Biochemist: The target is an anti-sigma factor antagonist from Allokutzneria, possibly just one domain of it: MSVDPLTVTARAEDDRWLVAFSGPVDLATRAPFTAALDRAAERGERAVVLDLTAVTFMGSTALWGLVRLHQRLREQNRDLRLVAAHDAVLLPLRVTGLDAEFAVTAP

The starting binder is a nanobody, numbered sequentially along its chain: QVQLQESGGGLVEAGGSLRLSCLGSGLIDSFDAVGWFRQAPGKEREFVASIFMIGDFTNYADSVKGRFTISRDNAKNTVYLQMSSLKPEDTAVYYCAGLDDSNTVVWGQGTQVTVSS

Here is the predicted structure of the unmutated complex.
Amino acid sequence: MSVDPLTVTARAEDDRWLVAFSGPVDLATRAPFTAALDRAAERGERAVVLDLTAVTFMGSTALWGLVRLHQRLREQNRDLRLVAAHDAVLLPLRVTGLDAEFAVTAP
Amino acid sequence: QVQLQESGGGLVEAGGSLRLSCLGSGLIDSFDAVGWFRQAPGKEREFVASIFMIGDFTNYADSVKGRFTISRDNAKNTVYLQMSSLKPEDTAVYYCAGLDDSNTVVWGQGTQVTVSS
């Protein structure tokens, strides 16, 4: 059983909203994850960049949150980019086919 | 660890239909998501379709949208891939894959689908 928190930091840089996550994104940490995605969707920057390089687990609710954010940003003519290198993020994206839907880059 | 086994492959004429099944050795809804992949000779394994076990969100590769439907039947512990309007380029070994709750991927052994012209 994991009791590790999800930490979230965010900042604006040029025309990008940068959000960095550290820790697991699971049912216990769903609320802060969802809140961060909602805040990003409510911003005005052209691009949202999610730094997932320190994410240690990403379950189906997290994947669904990314799908929703992507759809909302696309409706706003805004871009989404994910930064990821760890299998904790990359394998869930591959199995669901979302690695082809999102712009995913290495750090 | 739940194991997966595909079935339902075979030879079919272009324009035909097949339904593939992905059966779990344990509860298939214990996976976060189940996907279908395929690999043609000499090609890389490619994504076909996926279904989230919570919420039933589905995703499809562009090449199969409108022709293939992924679904599940928890009572039968099975995820299905209904394939319609099959083309020779759909010929491949089809694999199901499960993403478990530890972010580990479990692969089935594959089932051959051959579409003749």

Where do they meet?

Structural biologist: On a largely helical, hydrophobic surface. The binder's CDR2 covers target L63, W64, V67, T96 and L98, framework F37 and F47 lie against target V95, T96 and G97, and CDR3 reaches target F57, L91, P92 and V95. Nothing here is measured: the structures and all effects on binding are predictions. Each design is compared with the template, the best so far.

Biochemist: What does V105→F do in the binder's CDR3?

Structural biologist: It is predicted to destabilize the complex severely. Valine rests against target L91 and V95, whereas phenylalanine yields no reliable pose. The ring may be too large for that spot.

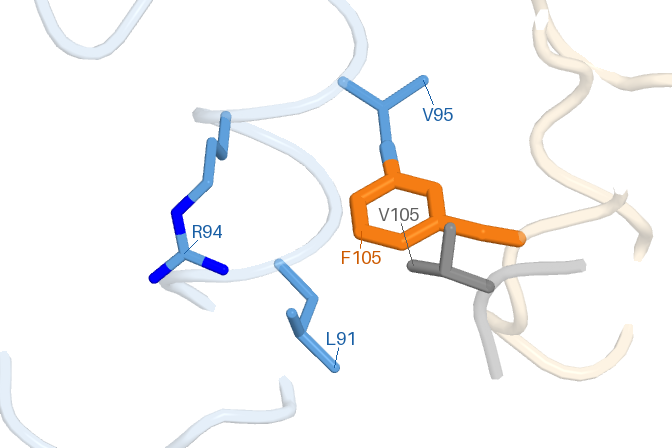
V105→F near target L91, R94 and V95, with the old side chain gray, the new one orange and target residues blue. In every panel, a dashed line is a polar contact in that particular model; some don't hold up in repeat predictions, and the text doesn't count them.

Biochemist: And L99→S + S102→G, in the same loop?

Structural biologist: Far inferior by the score, with no dependable placement. L99 covers target P92 and V95, while S102 only grazes target F57. Losing leucine's hydrophobic surface is a plausible cause, but glycine could also loosen the loop.

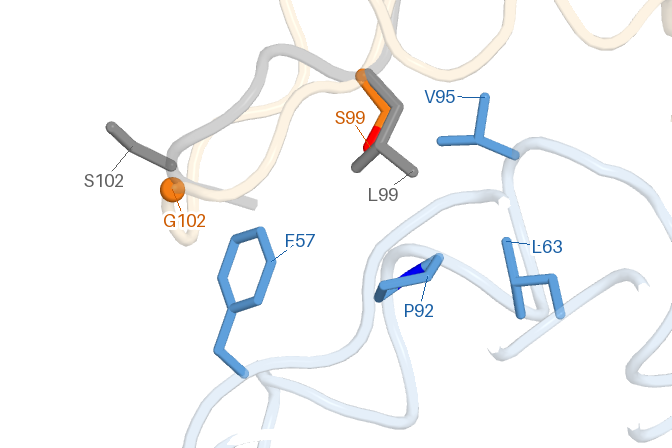
L99→S + S102→G overlaid on the template's pose, near target F57, L63, P92 and V95.

Biochemist: What about G35→R in CDR1 + S102→W?

Structural biologist: That is expected to hurt badly. The original residues just brush target V95 and F57, respectively, and the new binding arrangement is uncertain. Either large side chain might crowd the interface.

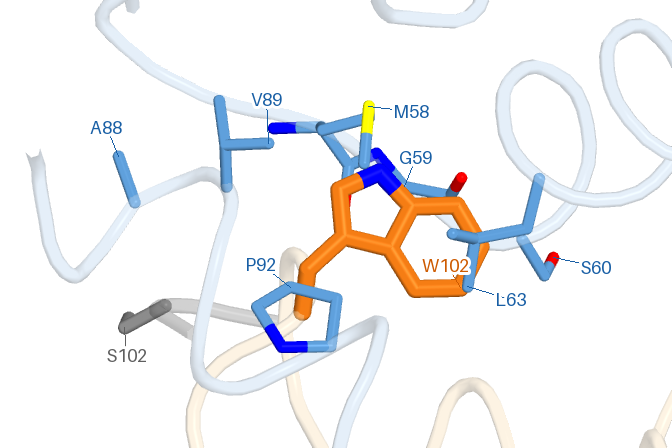
S102→W overlaid on the template's pose, near target M58, S60, L63 and P92.

Biochemist: How does S102→L + N103→I fare?

Structural biologist: It is predicted to diminish binding sharply. Both original residues are small, polar and near target F57, with N103 making the firmer contact. The hydrophobic pair gives no trustworthy pose, so the cause stays unclear.

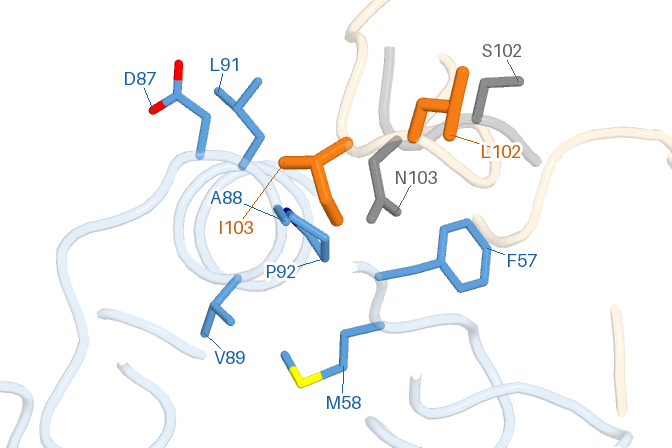
S102→L + N103→I overlaid on the template's pose, near target F57, M58, A88 and P92.

Biochemist: And S50→K in CDR2 + N103→F?

Structural biologist: This is predicted to destabilize the complex greatly, and no convincing pose emerges. S50 hydrogen-bonds to the backbone of target T96, a close fit that a long lysine would probably disrupt. The ring replacing N103 beside target F57 could also contribute.

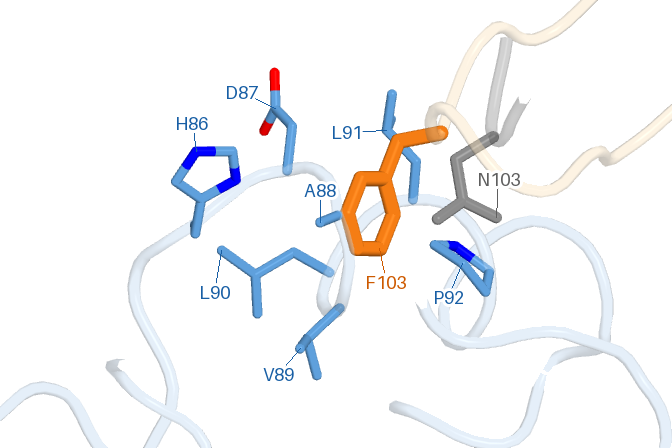
N103→F overlaid on the template's pose, near target D87, A88, L91 and P92.

Biochemist: What does N103→H do alone?

Structural biologist: It is inferior by the score. Histidine keeps target F57, adds M58, A88 and P92, and hydrogen-bonds to the M58 backbone. Those gains don't explain the result: more contact need not mean a better design.

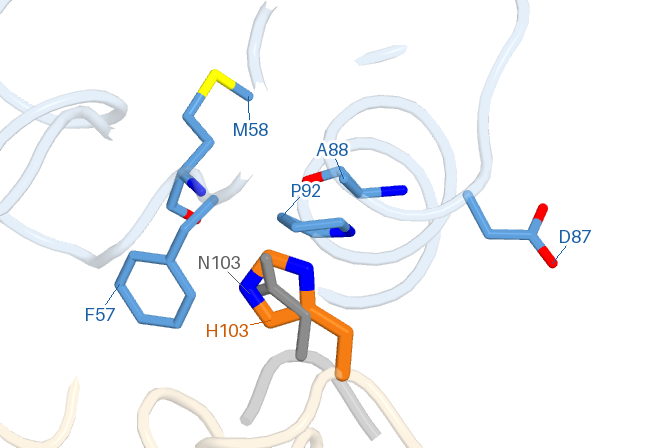
N103→H near target F57, M58, A88 and P92.

Biochemist: And N103→V?

Structural biologist: Valine is expected to hurt too. It leaves target F57 for D87 and A88. Since histidine keeps F57 and still falls short, asparagine's particular shape and polarity may be what suits this position.

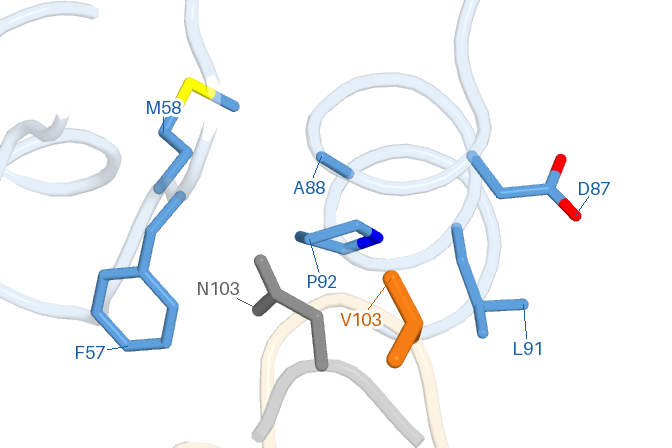
N103→V near target F57, D87 and A88.

Biochemist: What about D101→E in CDR3?

Structural biologist: It is about level by the score, so the template stays. Both acids only skim target F57, and the extra length finds no new partner.

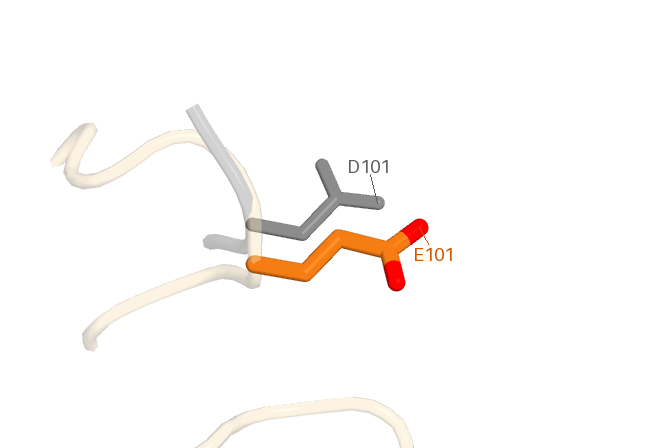
D101→E, with no target residue close enough to be drawn.

Biochemist: How about N103→S + V105→T?

Structural biologist: Predicted binding is greatly diminished. Serine keeps target F57 and hydrogen-bonds to the M58 backbone, but threonine holds only V95, losing L91. Binder F52 also slips off target W64. A hydroxyl in place of valine's methyl may suit that hydrophobic patch poorly, though the edits aren't separated.

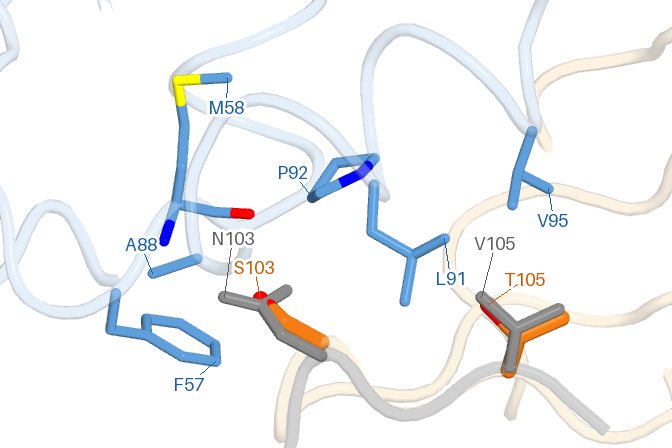
N103→S + V105→T near target F57, M58, L91 and V95.

Biochemist: And the binder's own F57→Y in CDR2 + D100→T in CDR3?

Structural biologist: The pair is predicted to stabilize the complex, and both edits enter the template. Tyrosine lies against target W64 and V67 just as phenylalanine does, and position 100 has no lasting target contact either way. The contacts don't account for the gain or show which edit supplies it.

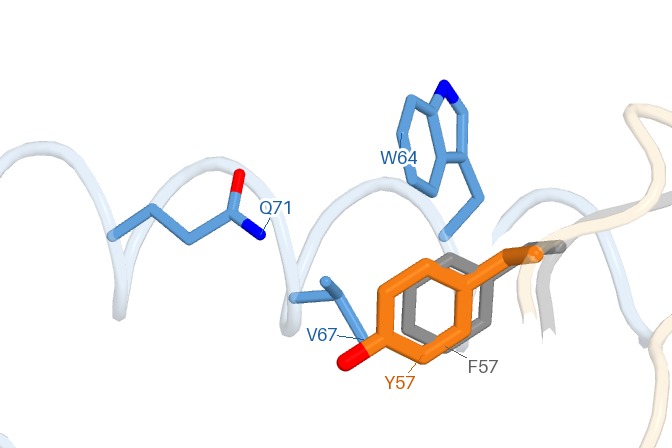
Binder F57→Y near target W64, V67 and Q71.

Biochemist: What comes of I54→E + D56→G in CDR2?

Structural biologist: They are predicted to boost binding, and both are carried forward. I54 only brushes target S60, whereas E54 hydrogen-bonds through its backbone to target W64. G56 grazes W64, where aspartate has no stable contact. Glycine's flexibility may let the loop settle closer, but the credit belongs to the pair.

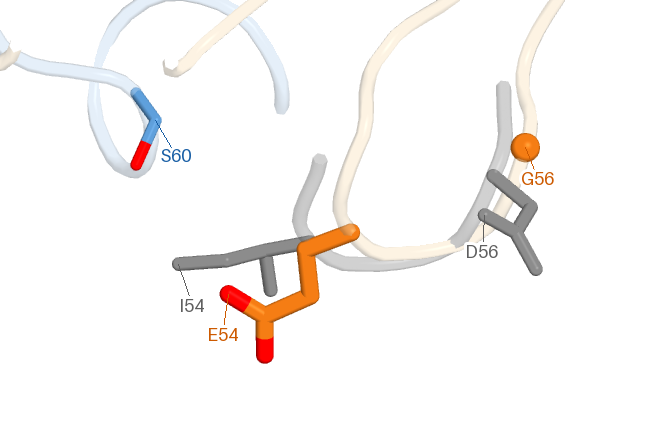
I54→E + D56→G near target S60.

Biochemist: What does V105→F do on this template?

Structural biologist: Again it is expected to hurt badly. Valine's fit against target L91 and V95 gives way to an uncertain pose, so the intervening edits apparently make no room for a ring.

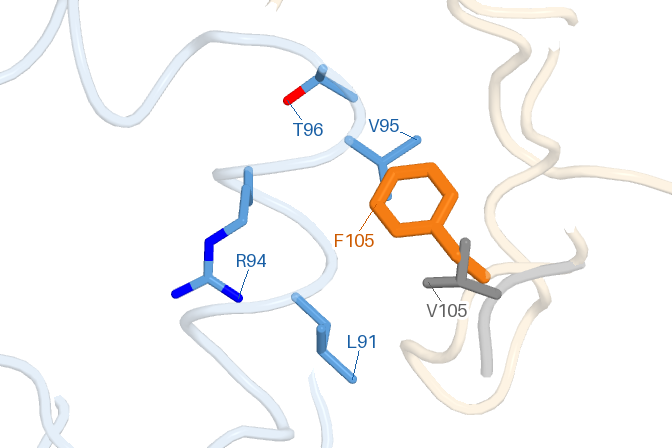
V105→F overlaid on the template's pose, near target L91, R94, V95 and T96.

Biochemist: And F52→P in CDR2 + N103→W?

Structural biologist: The design is far inferior by the score and cannot be placed reliably. In the template, F52 spans target L63, W64, V67, T96 and L98, while N103 touches target F57 and now hydrogen-bonds to the M58 backbone. Proline could distort CDR2, and tryptophan could crowd CDR3.

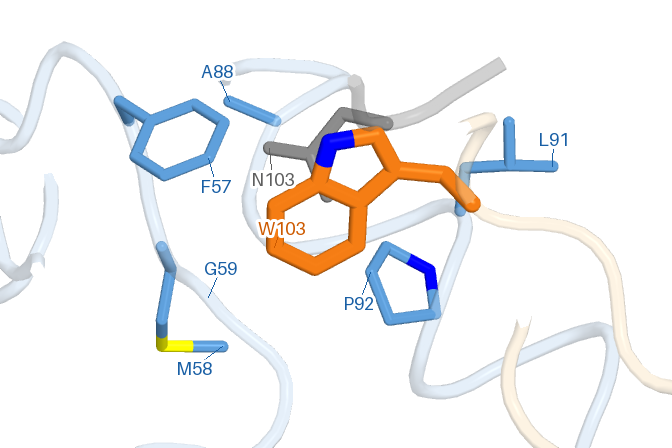
N103→W near target F57, M58, A88 and P92.

Biochemist: What about V105→L?

Structural biologist: It is predicted to destabilize the complex markedly. Leucine still meets target L91 and V95, but binder L99 loses V95 and binder F52 loses V67. Even one extra carbon may shift the binder. Taken with phenylalanine, this suggests a tight size limit.

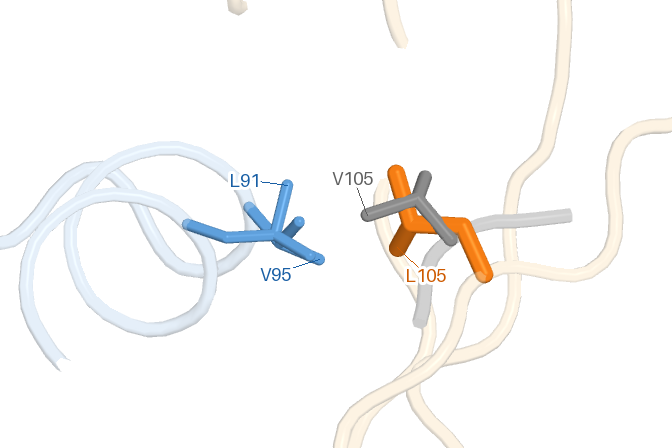
V105→L near target L91 and V95.

Biochemist: How does S50→D + N103→D do?

Structural biologist: It is predicted to diminish binding steeply, leaving no credible pose. S50 and N103 hydrogen-bond to the target backbone at T96 and M58. Aspartate's charged side chain cannot donate to a backbone carbonyl and is costly to bury, which could matter at either position.

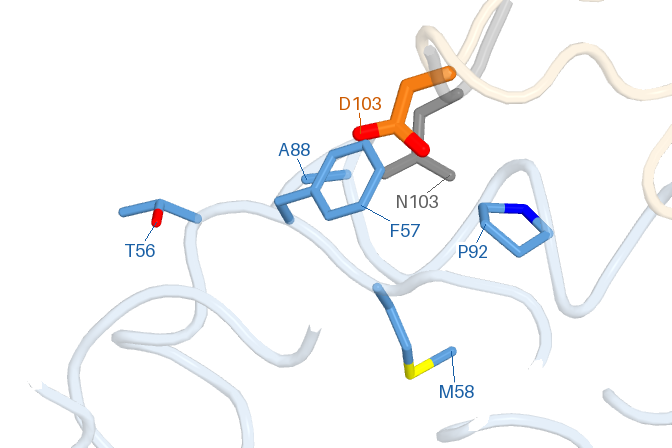
N103→D overlaid on the template's pose, near target F57, M58, A88 and P92.

Biochemist: And Y57→W + L99→M?

Structural biologist: Together they are expected to hurt a great deal. Tryptophan keeps target V67 but loses W64. Methionine retains target P92 and V95 and adds S60, while binder N103 gains P92. Losing the aromatic contact with W64 may outweigh those additions, though either edit could be responsible.

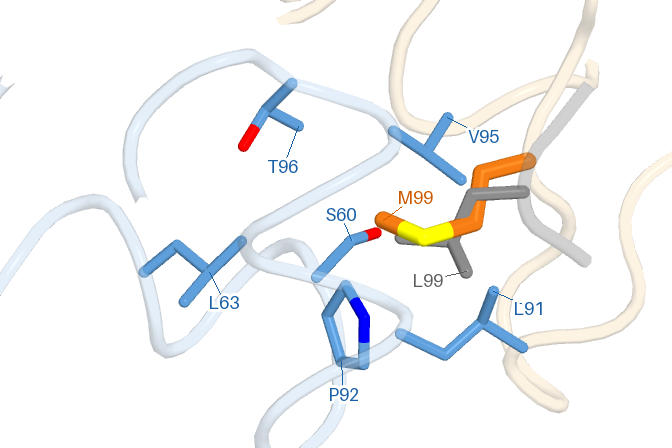
L99→M near target S60, P92 and V95.

Biochemist: What does F52→I do?

Structural biologist: It is superior by the score and becomes the template. Isoleucine touches only target S60 and L63, giving up W64, V67, T96 and L98. Binder E54 also loses its backbone hydrogen bond to W64, and binder L99 loses V95. In exchange, E54 forms a salt bridge with target R30, and binder D32 gains contact with target G59 and a hydrogen bond to S60. The smaller side chain seems to let its polar neighbors engage.

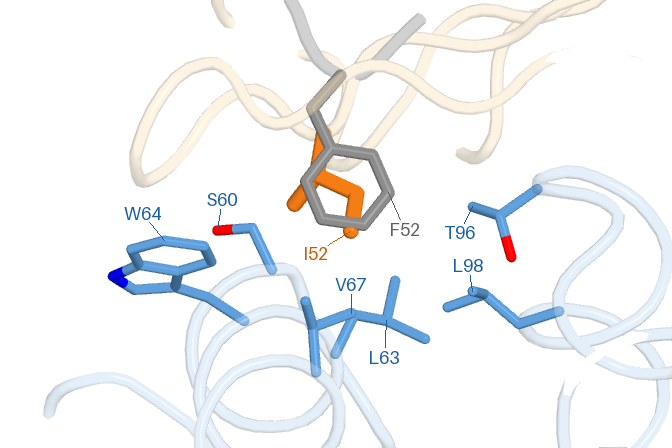
F52→I near target S60, L63, W64, V67, T96 and L98.

Biochemist: What about D32→S + A33→M in CDR1?

Structural biologist: They are predicted to destabilize the complex substantially. D32 hydrogen-bonds to both the side chain and backbone of target S60, while serine makes no persistent contact. A33 only skims target T96, and methionine reaches L63, P92 and T96. Binder E54 gains a hydrogen bond to S60 but loses the R30 salt bridge and its bond to the T61 backbone. The added hydrophobic contact apparently cannot replace that polar network.

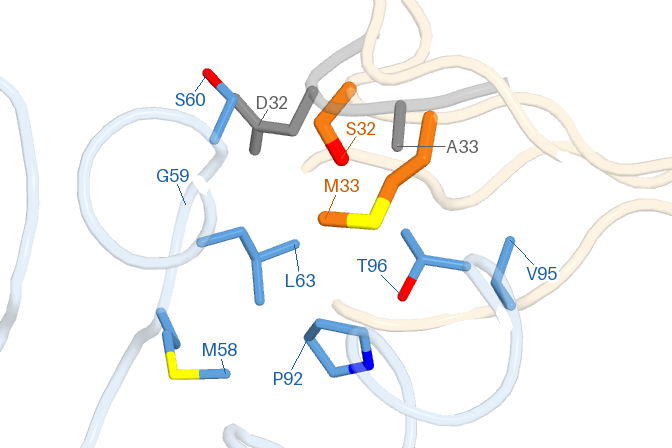
D32→S + A33→M near target G59, S60, L63, P92 and T96.

Biochemist: And D32→R?

Structural biologist: It is predicted to diminish binding. Arginine leaves target G59 and S60 for F57 and a hydrogen bond to the M58 backbone. Binder L99 gains target L91 and V95, and E54 recovers its backbone bond to W64, but E54 again loses R30 and the T61 backbone. Both designs lacking D32 lose those links, suggesting that it helps hold E54 in position.

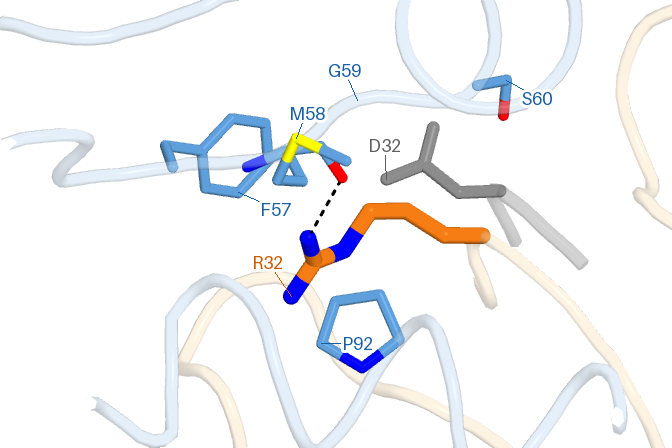
D32→R near target F57, M58, G59 and S60.

Biochemist: Which design is best overall?

Structural biologist: The one carrying F52→I + I54→E + D56→G + F57→Y + D100→T. It is far superior to the start by the score, and its interface is predicted with confidence: QVQLQESGGGLVEAGGSLRLSCLGSGLIDSFDAVGWFRQAPGKEREFVASIIMEGGYTNYADSVKGRFTISRDNAKNTVYLQMSSLKPEDTAVYYCAGLTDSNTVVWGQGTQVTVSS

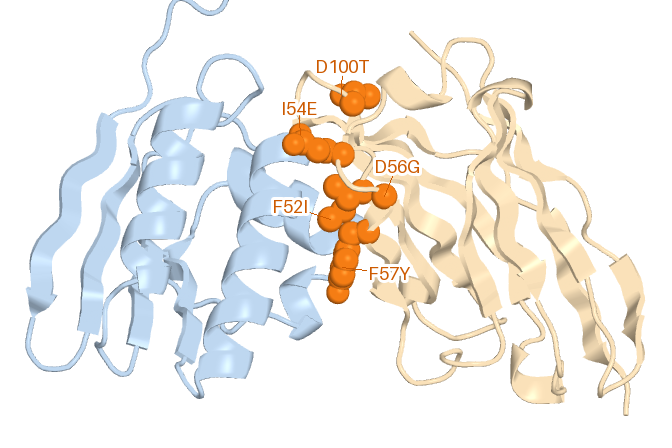
The whole final complex, with the target pale blue, the binder pale orange and side chains that differ from the start as orange spheres.

Biochemist: So what does this target want from a binder?

Structural biologist: The predictions favor closely fitted hydrophobic contacts beside a polar network. That network uses acidic binder residues: D32 hydrogen-bonds to target S60, and E54 pairs with target R30 and hydrogen-bonds to T61. Nearby, binder position 52 does better with isoleucine than phenylalanine against target S60 and L63, while Y57 lays a ring on target W64 and V67. G56 and T100 belong to favored pairs, but their individual value is unknown.

On the other side, binder V105 supplies a compact hydrophobic side chain for target L91 and V95, L99 covers P92, and framework F37 and F47 lie over V95, T96 and G97. Small, neutral polar residues meet the target's backbone: binder S50 at T96, N59 at T96 and G97, and N103 at A88.

The predictions argue against enlarging V105 or replacing N103 or D32 and, less directly because those edits come in pairs, against charge at binder position 50 or bulk at 102. Above all, they disfavor extra contacts that come at the cost of the polar network around target R30, S60 and T61.